# A nanobody against the exonuclease Cas4

The target is the CRISPR-associated exonuclease Cas4 from Chloroflexota.

Target sequence: MPPWAQGWQGGRAKMFSVTDLKQAVYCERIPYFDRCLPGLSVLKTPKMAEGAIQNETEEDRERRRSLRAYGLQRGARRYEVALASERLGLSGVLDMLITVEEDGAVVERIPVDYKNADPRPGGVAGWHGSEVWRNWRMQLAAYAVLVEDAWPDDPPVRRGFIYAIPVGRAFEVEMTDALRARARGLPERLRDMVEREIMPEAPDDRRRCSACEYRRFCNDI

Starting nanobody: DVQLVESGGGLVHPGGSLRLSCAASGRTSRLLAMGWFRQAPGKDREFVAAIIWIGDLRYYADSVQGRFTISRDNDKNSVYLQMNSLKPEDTAVYYCAALKPGFSLNSASDYEYWGRGTQVTVSS

A model of the two together, with the target as the first chain:
């Protein structure tokens, strides 16, 4: 491989997206099927993007949104931020990054992930224990560790936000040492699974399987 | 330094297809993504599509989702844009661009390297 292509060739077996980590929290069999049984992933819409870049409508609203929505008086915002770590084998595009400077030094970088969903069937407190919230926290933590690797001399990422567009609110997520450590460890675990071609166990809670695109195949094995 | 060279533009009827190519050369090891922007007369450059080489992640503007496919060649330092179901509003100069980590995928001002552009004309 030419030297310029080595980071670009991390591909299916060695490199994961933030979306893969989110899916692994849902069910580790999904990234296993995607990587070890590529004939199945053709059934999932082979031209599907990892995410559509929304037109500028939500970005325009964000530019006008007060930083006090995030509990901040100041900060520079950057949108659709491309991030990768070859060391972690992880990449993704973060919806928004807030950078806070004091006296010319960065004191905080805060990842923000937009969700076009209302996770509140019984209110905010009711959704914190849901599997949806668990997936969203892991996704945000994956962005947090990517931010840390992109700027290793800056302070660790200690919080992020999930902005629920239909609700019009930002929800703070604490980036605990444990959560960041899980996000850093998960790509290696998935890499081991894929390289060894060992199908993981199905999730203990099979209620999540009703919406899975691999449900019929998974039931037949 | 990085140089980007586009090719494959042309004139096509509505509903037709074109395939754009972008060859990158030089010091490409610091790049994270390559993508396409377009600029119609009298308008700002707008994001079309990008691919992040690490993980092979593909991103599209809403206006082209489902019609355009970005891809790369494993053996060459090149990206491609397959444009299907072309519409008159797709008429523009298409630019290849390259992005370093930590910068905005859809902001033209964040891309450090640019090609000279290739004209795509969709004529009804």
């Amino acid at each position: 491989m030419p030297p310029w292509a080595q980071g670009w060739q991390g591909g299916r077996a060695k490199m994961f997206s933030v979306t893969d980590l989110k899916q692994a929290v849902y069910c580790e069999r999904i990234p296993y099927f995607d990587r070890c049984l590529p004939g199945l992933s053709v059934l999932k819409t082979p031209k599907m993007a990892e995410g559509a870049i929304q037109n500028e409508t939500e970005e325009d609203r964000e530019r006008r949104r007060s930083l006090r929505a995030y509990g901040l008086q100041r900060g520079a915002r950057r949108y659709e931020v491309a991030l990768a770590s070859e060391r972690l084998g992880l990449s993704g595009v973060l919806d928004m990054l807030i950078t806070v400077e004091e006296d010319g030094a960065v004191v905080e970088r805060i990842p923000v992930d937009y969700k076009n969903a209302d996770p509140r069937p019984g209110g905010v407190a009711g959704w914190h224990g849901s599997e949806v919230w668990r997936n969203w926290r892991m996704q945000l933590a994956a962005y947090a560790v990517l931010v840390e690797d992109a700027w290793p001399d800056d302070p660790p990422v200690r919080r992020g936000f999930i902005y629920a567009i239909p609700v019009g609110r930002a929800f703070e997520v604490e980036m605990t040492d444990a959560l960041r450590a899980r996000a850093r460890g998960l790509p290696e675990r998935l890499r081991d699974m894929v390289e060894r071609e060992i199908m993981p166990e199905a999730p203990d809670d099979r209620r999540r399987c009703s919406a899975c695109e691999y449900r019929r195949f998974c039931n037949d094995i | 330094d990085v140089q980007l060279v586009e090719s494959g533009g042309g004139l096509v009827h509505p509903g037709g297809s074109l395939r754009l190519s972008c060859a990158a050369s030089g010091r490409t090891s610091r790049l994270l993504a390559m993508g396409w922007f377009r600029q119609a007369p009298g308008k700002d450059r707008e994001f079309v599509a990008a691919i992040i080489w690490i993980g092979d992640l593909r991103y599209y503007a809403d206006s082209v989702q489902g019609r355009f496919t970005i891809s790369r060649d494993n053996d060459k330092n090149s990206v491609y844009l397959q444009m299907n179901s072309l519409k008159p509003e797709d008429t523009a100069v298409y630019y290849c661009a390259a992005l370093k980590p930590g910068f905005s995928l859809n902001s033209a001002s964040d891309y450090e390297y640019w090609g000279r552009g290739t004209q795509v004309t969709v004529s009804s």

Numbering runs sequentially along each chain, without an antibody scheme. All structures and binding effects here are model predictions, and experiments might show otherwise.

The starting nanobody lays CDR3 along a target strand, with Gly102, Phe103 and Leu105 making backbone hydrogen bonds to the target's Ala82 and Glu80. Nearby, its Asp110 forms a salt bridge with target Arg78. CDR1 rests on target Trp8 and Ala82 through Ala84, while CDR2 covers target Met15, Ser91 and Val93.

## Leucine in place of Ile54

This CDR2 variant ranks higher than the start and becomes the current lead. Isoleucine lies against target Met15 and Ser91. Leucine keeps the Met15 contact and a backbone hydrogen bond to Ser91, and also reaches target Ala84 and Glu86. Branching farther from the backbone may suit this surface better, even though contacts with target Ala49, Glu50 and Ile53 are lost elsewhere.

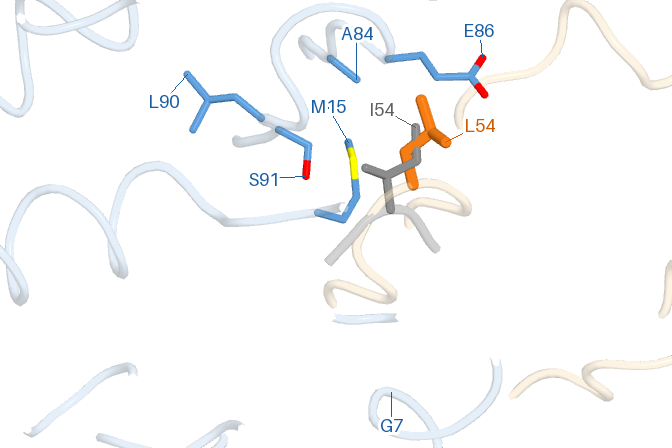
Leucine (orange) replaces Ile54 (gray), with target residues including Met15, Ala84 and Glu86 in blue. Only one of the repeated predictions is pictured each time, with dashes for its possible hydrogen bonds; a bond that most other predictions lack is treated as absent in the text.

## Arginine in place of Tyr59, aspartate in place of Gly102, valine in place of Leu105

Predicted affinity is far lower. In the lead, Tyr59 touches target Ile53 and Val93, while Gly102 and Leu105 bond to the target strand. The variant cannot be placed reliably, so its contacts are unknown.

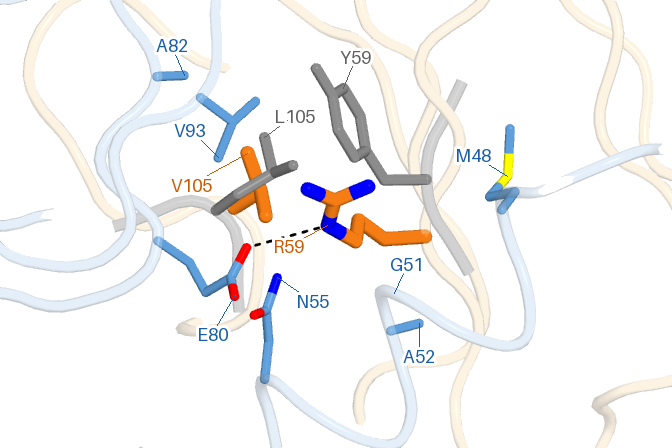
Arginine replaces Tyr59 and valine replaces Leu105, near target Glu80, Ala82 and Val93.

## Histidine in place of Leu32

The variant ranks lower. Histidine preserves this CDR1 position's packing against target Ala82, Leu83 and Ala84, and adds hydrogen bonds to the backbone of the first two. However, the binder's Phe47, Tyr59 and Tyr60 lose their hold on target Ile53. That loss, or the cost of burying a polar ring, may outweigh the new bonds.

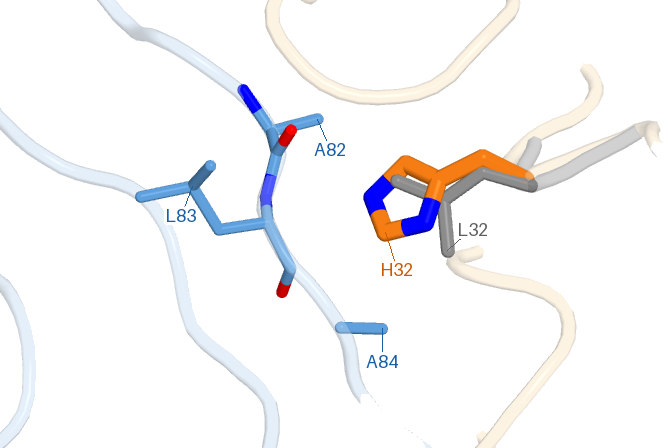
Histidine replaces Leu32 beside target Ala82, Leu83 and Ala84.

## Alanine in place of Gly102

This mutation alone ranks far lower. Glycine pairs its backbone with that of target Ala82, whereas alanine yields no dependable binding geometry. Probably the close pairing leaves no room for even a methyl group, or requires a conformation that only glycine readily adopts.

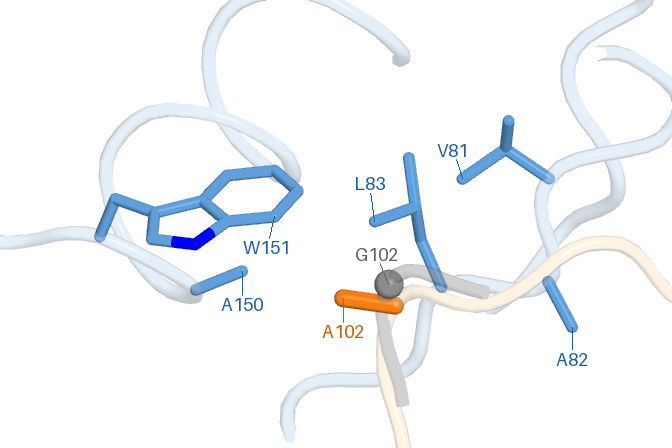
Alanine replaces Gly102 near target Val81, Ala82 and Trp151.

## Leucine in place of Tyr59, tyrosine in place of Gly102

Predicted affinity again comes out far lower. Tyr59's packing on target Ile53 and Val93 and Gly102's backbone bond give way to an uncertain pose. Given the alanine result, the bulky ring at 102 could be sufficient cause.

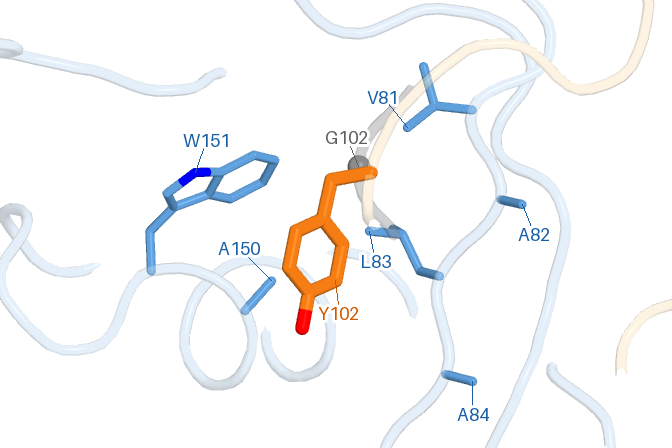
Tyrosine replaces Gly102 near target Ala82, Leu83 and Trp151.

## Leucine in place of Ile52, valine in place of Gly55

The pair ranks higher, and both mutations join the current lead. The old CDR2 residues only graze the target. Now Leu52 packs against target Gly92 and Val93, and Val55 covers target Met15, Phe16, Ser17 and Ser91. Filling this space plausibly outweighs Leu54's lost contacts with target Ala84 and Ser91, though neither mutation can be credited separately.

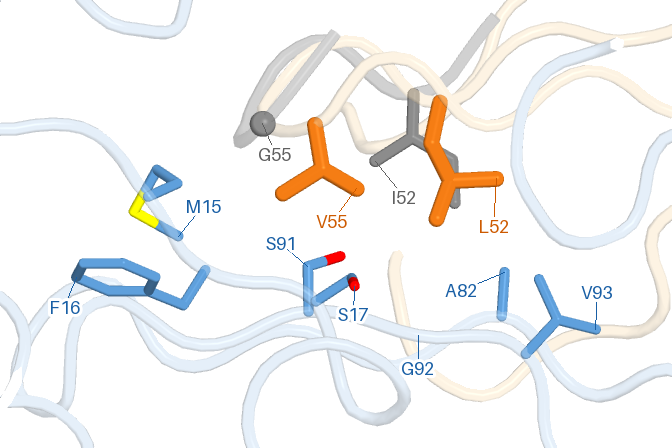
Leucine replaces Ile52 and valine replaces Gly55, near target Met15, Phe16 and Val93.

## Tryptophan in place of Leu31, alanine in place of Leu32, arginine in place of Asn106

Predicted affinity is far higher, and all three mutations are carried forward. Arg106 exchanges asparagine's hydrogen bond to target Glu59 for a salt bridge with target Glu80. Ala32 still touches target Ala82 and Leu83 but gives up Ala84, while Trp31, like the leucine before it, makes little contact.

The nanobody also shifts, bringing Leu54 against target Ala84, Ser85 and Glu86 and losing contacts with target Trp4. Charge pairing and reseating around the smaller alanine may both contribute.

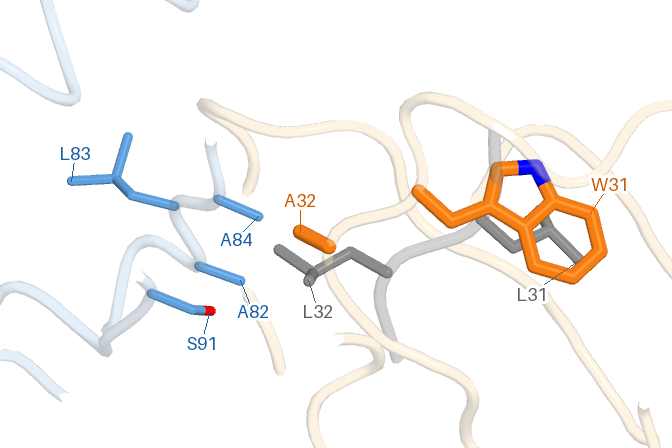
Tryptophan replaces Leu31 and alanine replaces Leu32, beside target Ala82, Leu83 and Ala84.

## Glycine in place of Asp110

The ranking is essentially unchanged, so the lead keeps aspartate. The salt bridge to target Arg78 disappears, but the binder's Gly102 backbone gains a hydrogen bond to that arginine, perhaps compensating.

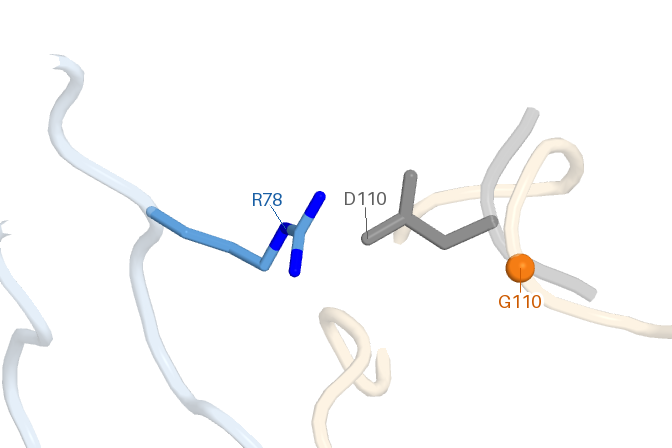
Glycine replaces Asp110 near target Arg78.

## Methionine in place of Leu57, phenylalanine in place of Leu99

This variant ranks about level with the lead and is not retained. Either residue at 57 only brushes target Ser17. Phe99 packs against target Ala82, which leucine scarcely reaches, but the added contact brings no evident benefit.

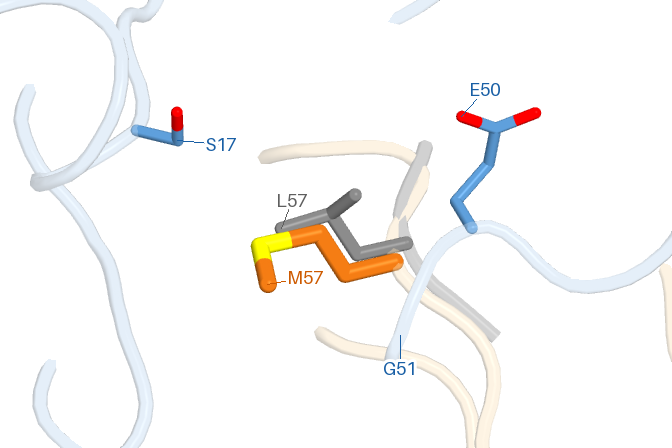
Methionine replaces Leu57 near target Ser17, Glu50 and Gly51.

## Methionine in place of Tyr59, alanine in place of Pro101

Predicted affinity holds steady, and the lead stands. Position 59 moves from target Val93 to Glu80, and Ala101 settles against target Leu83, where proline makes only glancing contact. These exchanges appear to balance.

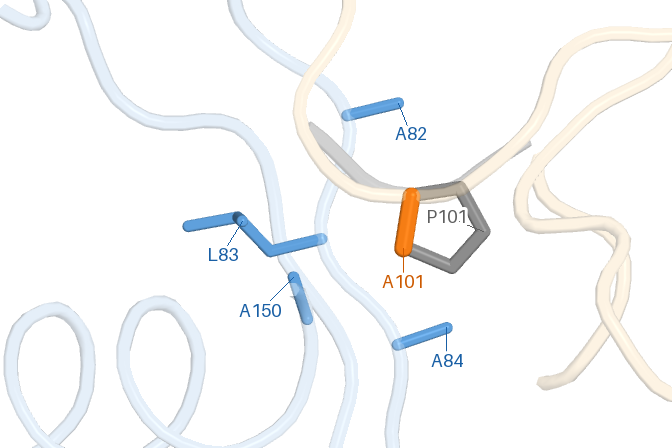
Alanine replaces Pro101 near target Leu83, Ala84 and Ala150.

## Proline in place of Ala32, glutamine in place of Arg106

Together these mutations rank lower. Proline keeps alanine's contacts with target Ala82 and Leu83, while glutamine reduces the salt bridge with target Glu80 to a hydrogen bond. The lost charge pairing is a plausible cause, although proline could also strain CDR1.

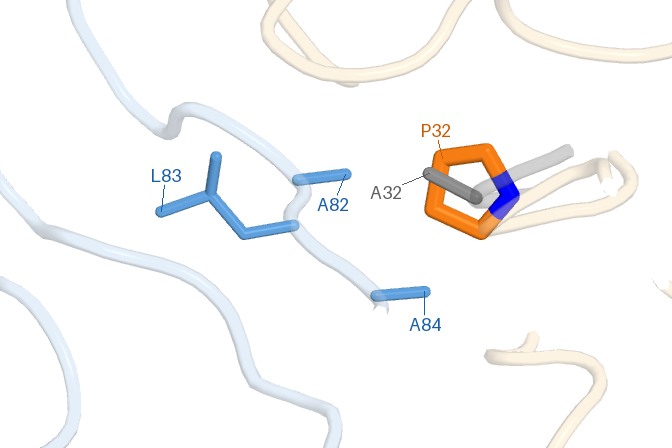
Proline replaces Ala32 beside target Ala82, Leu83 and Ala84.

## Arginine in place of Ser104

Little changes in predicted affinity, and serine stays. Its hydrogen bond to the backbone of target Tyr79 is traded for packing against target Arg78. That arginine loses its contacts with the binder's Phe103 and Asp110 but gains a bond to Gly102.

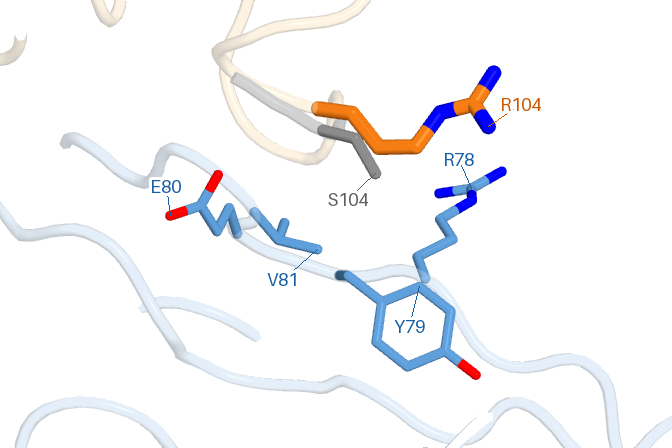
Arginine replaces Ser104 near target Arg78 and Tyr79.

## Glutamate in place of Asp110

The variant ranks about the same and is set aside. The longer acid keeps the salt bridge to target Arg78 and adds packing against it. Together with the glycine result, this suggests a tolerant position.

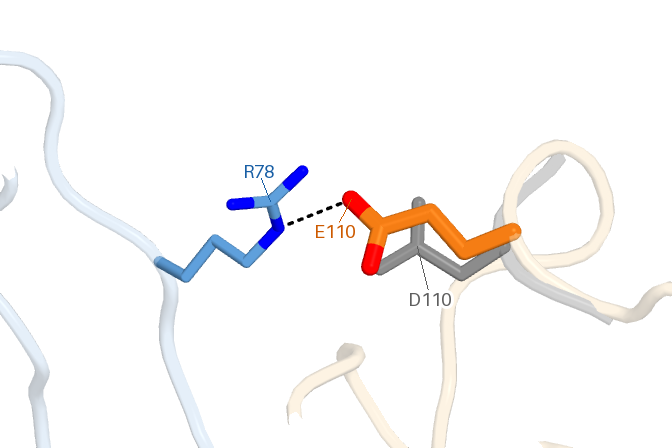
Glutamate replaces Asp110 near target Arg78.

## Lysine in place of Tyr59, serine in place of Arg106

Predicted affinity is comparable, leaving the lead unchanged. Serine gives up the salt bridge to target Glu80, but Lys59, leaving tyrosine's contact with target Val93, pairs with target Glu56 and Glu80. A positive charge can apparently serve this site from either loop.

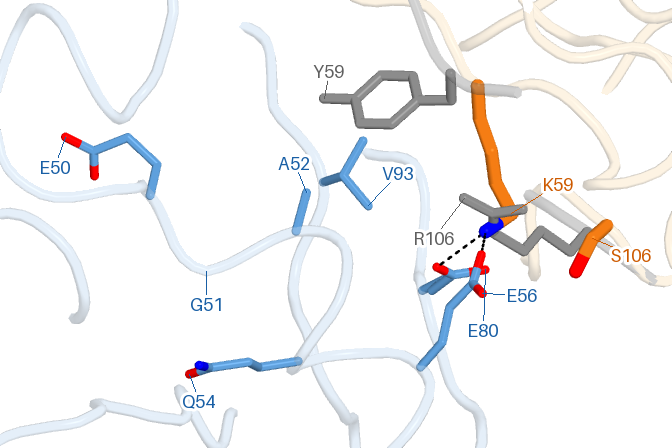
Lysine replaces Tyr59 and serine replaces Arg106, near target Glu56, Glu80 and Val93.

## Isoleucine in place of Val55, leucine in place of Gly102, proline in place of Leu105

This combination ranks far lower. No credible pose emerges to compare with Val55's packing around target Met15 or the lead's strand pairing. Losing Gly102 is the likeliest cause, and proline also lacks the amide hydrogen that position 105 could offer target Glu80.

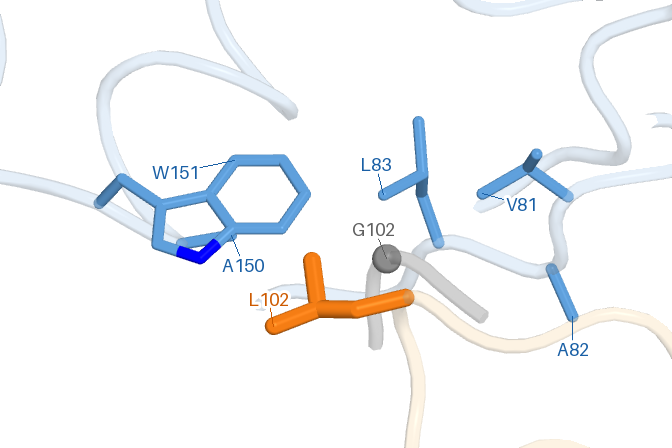
Leucine replaces Gly102 near target Val81, Ala82 and Trp151.

## The final design and what the target favors

The best design carries Trp31, Ala32, Leu52, Leu54, Val55 and Arg106. It ranks far higher than the start, with a confidently predicted interface.

Final sequence: DVQLVESGGGLVHPGGSLRLSCAASGRTSRWAAMGWFRQAPGKDREFVAAILWLVDLRYYADSVQGRFTISRDNDKNSVYLQMNSLKPEDTAVYYCAALKPGFSLRSASDYEYWGRGTQVTVSS

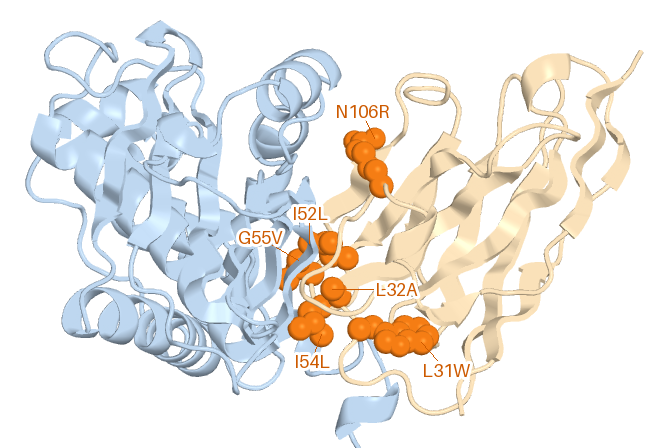
The final complex shows the target in pale blue, the binder in pale orange and the changed side chains as orange spheres.

The predictions favor a binder whose residues 102 to 105 pair with the target strand from Tyr79 to Ala82. Glycine appears essential at 102, since every variant that replaces it ranks far lower. They also favor aliphatic side chains at 52, 54 and 55, covering the surface around target Met15, Ala84 and Val93, and a positive partner for target Glu80, supplied by Arg106 or Lys59.

At binder position 32, alanine fits the best design, while histidine and possibly proline are better avoided. Positions 57, 99, 101, 104 and 110 tolerate the mutations tried, without predicted gain.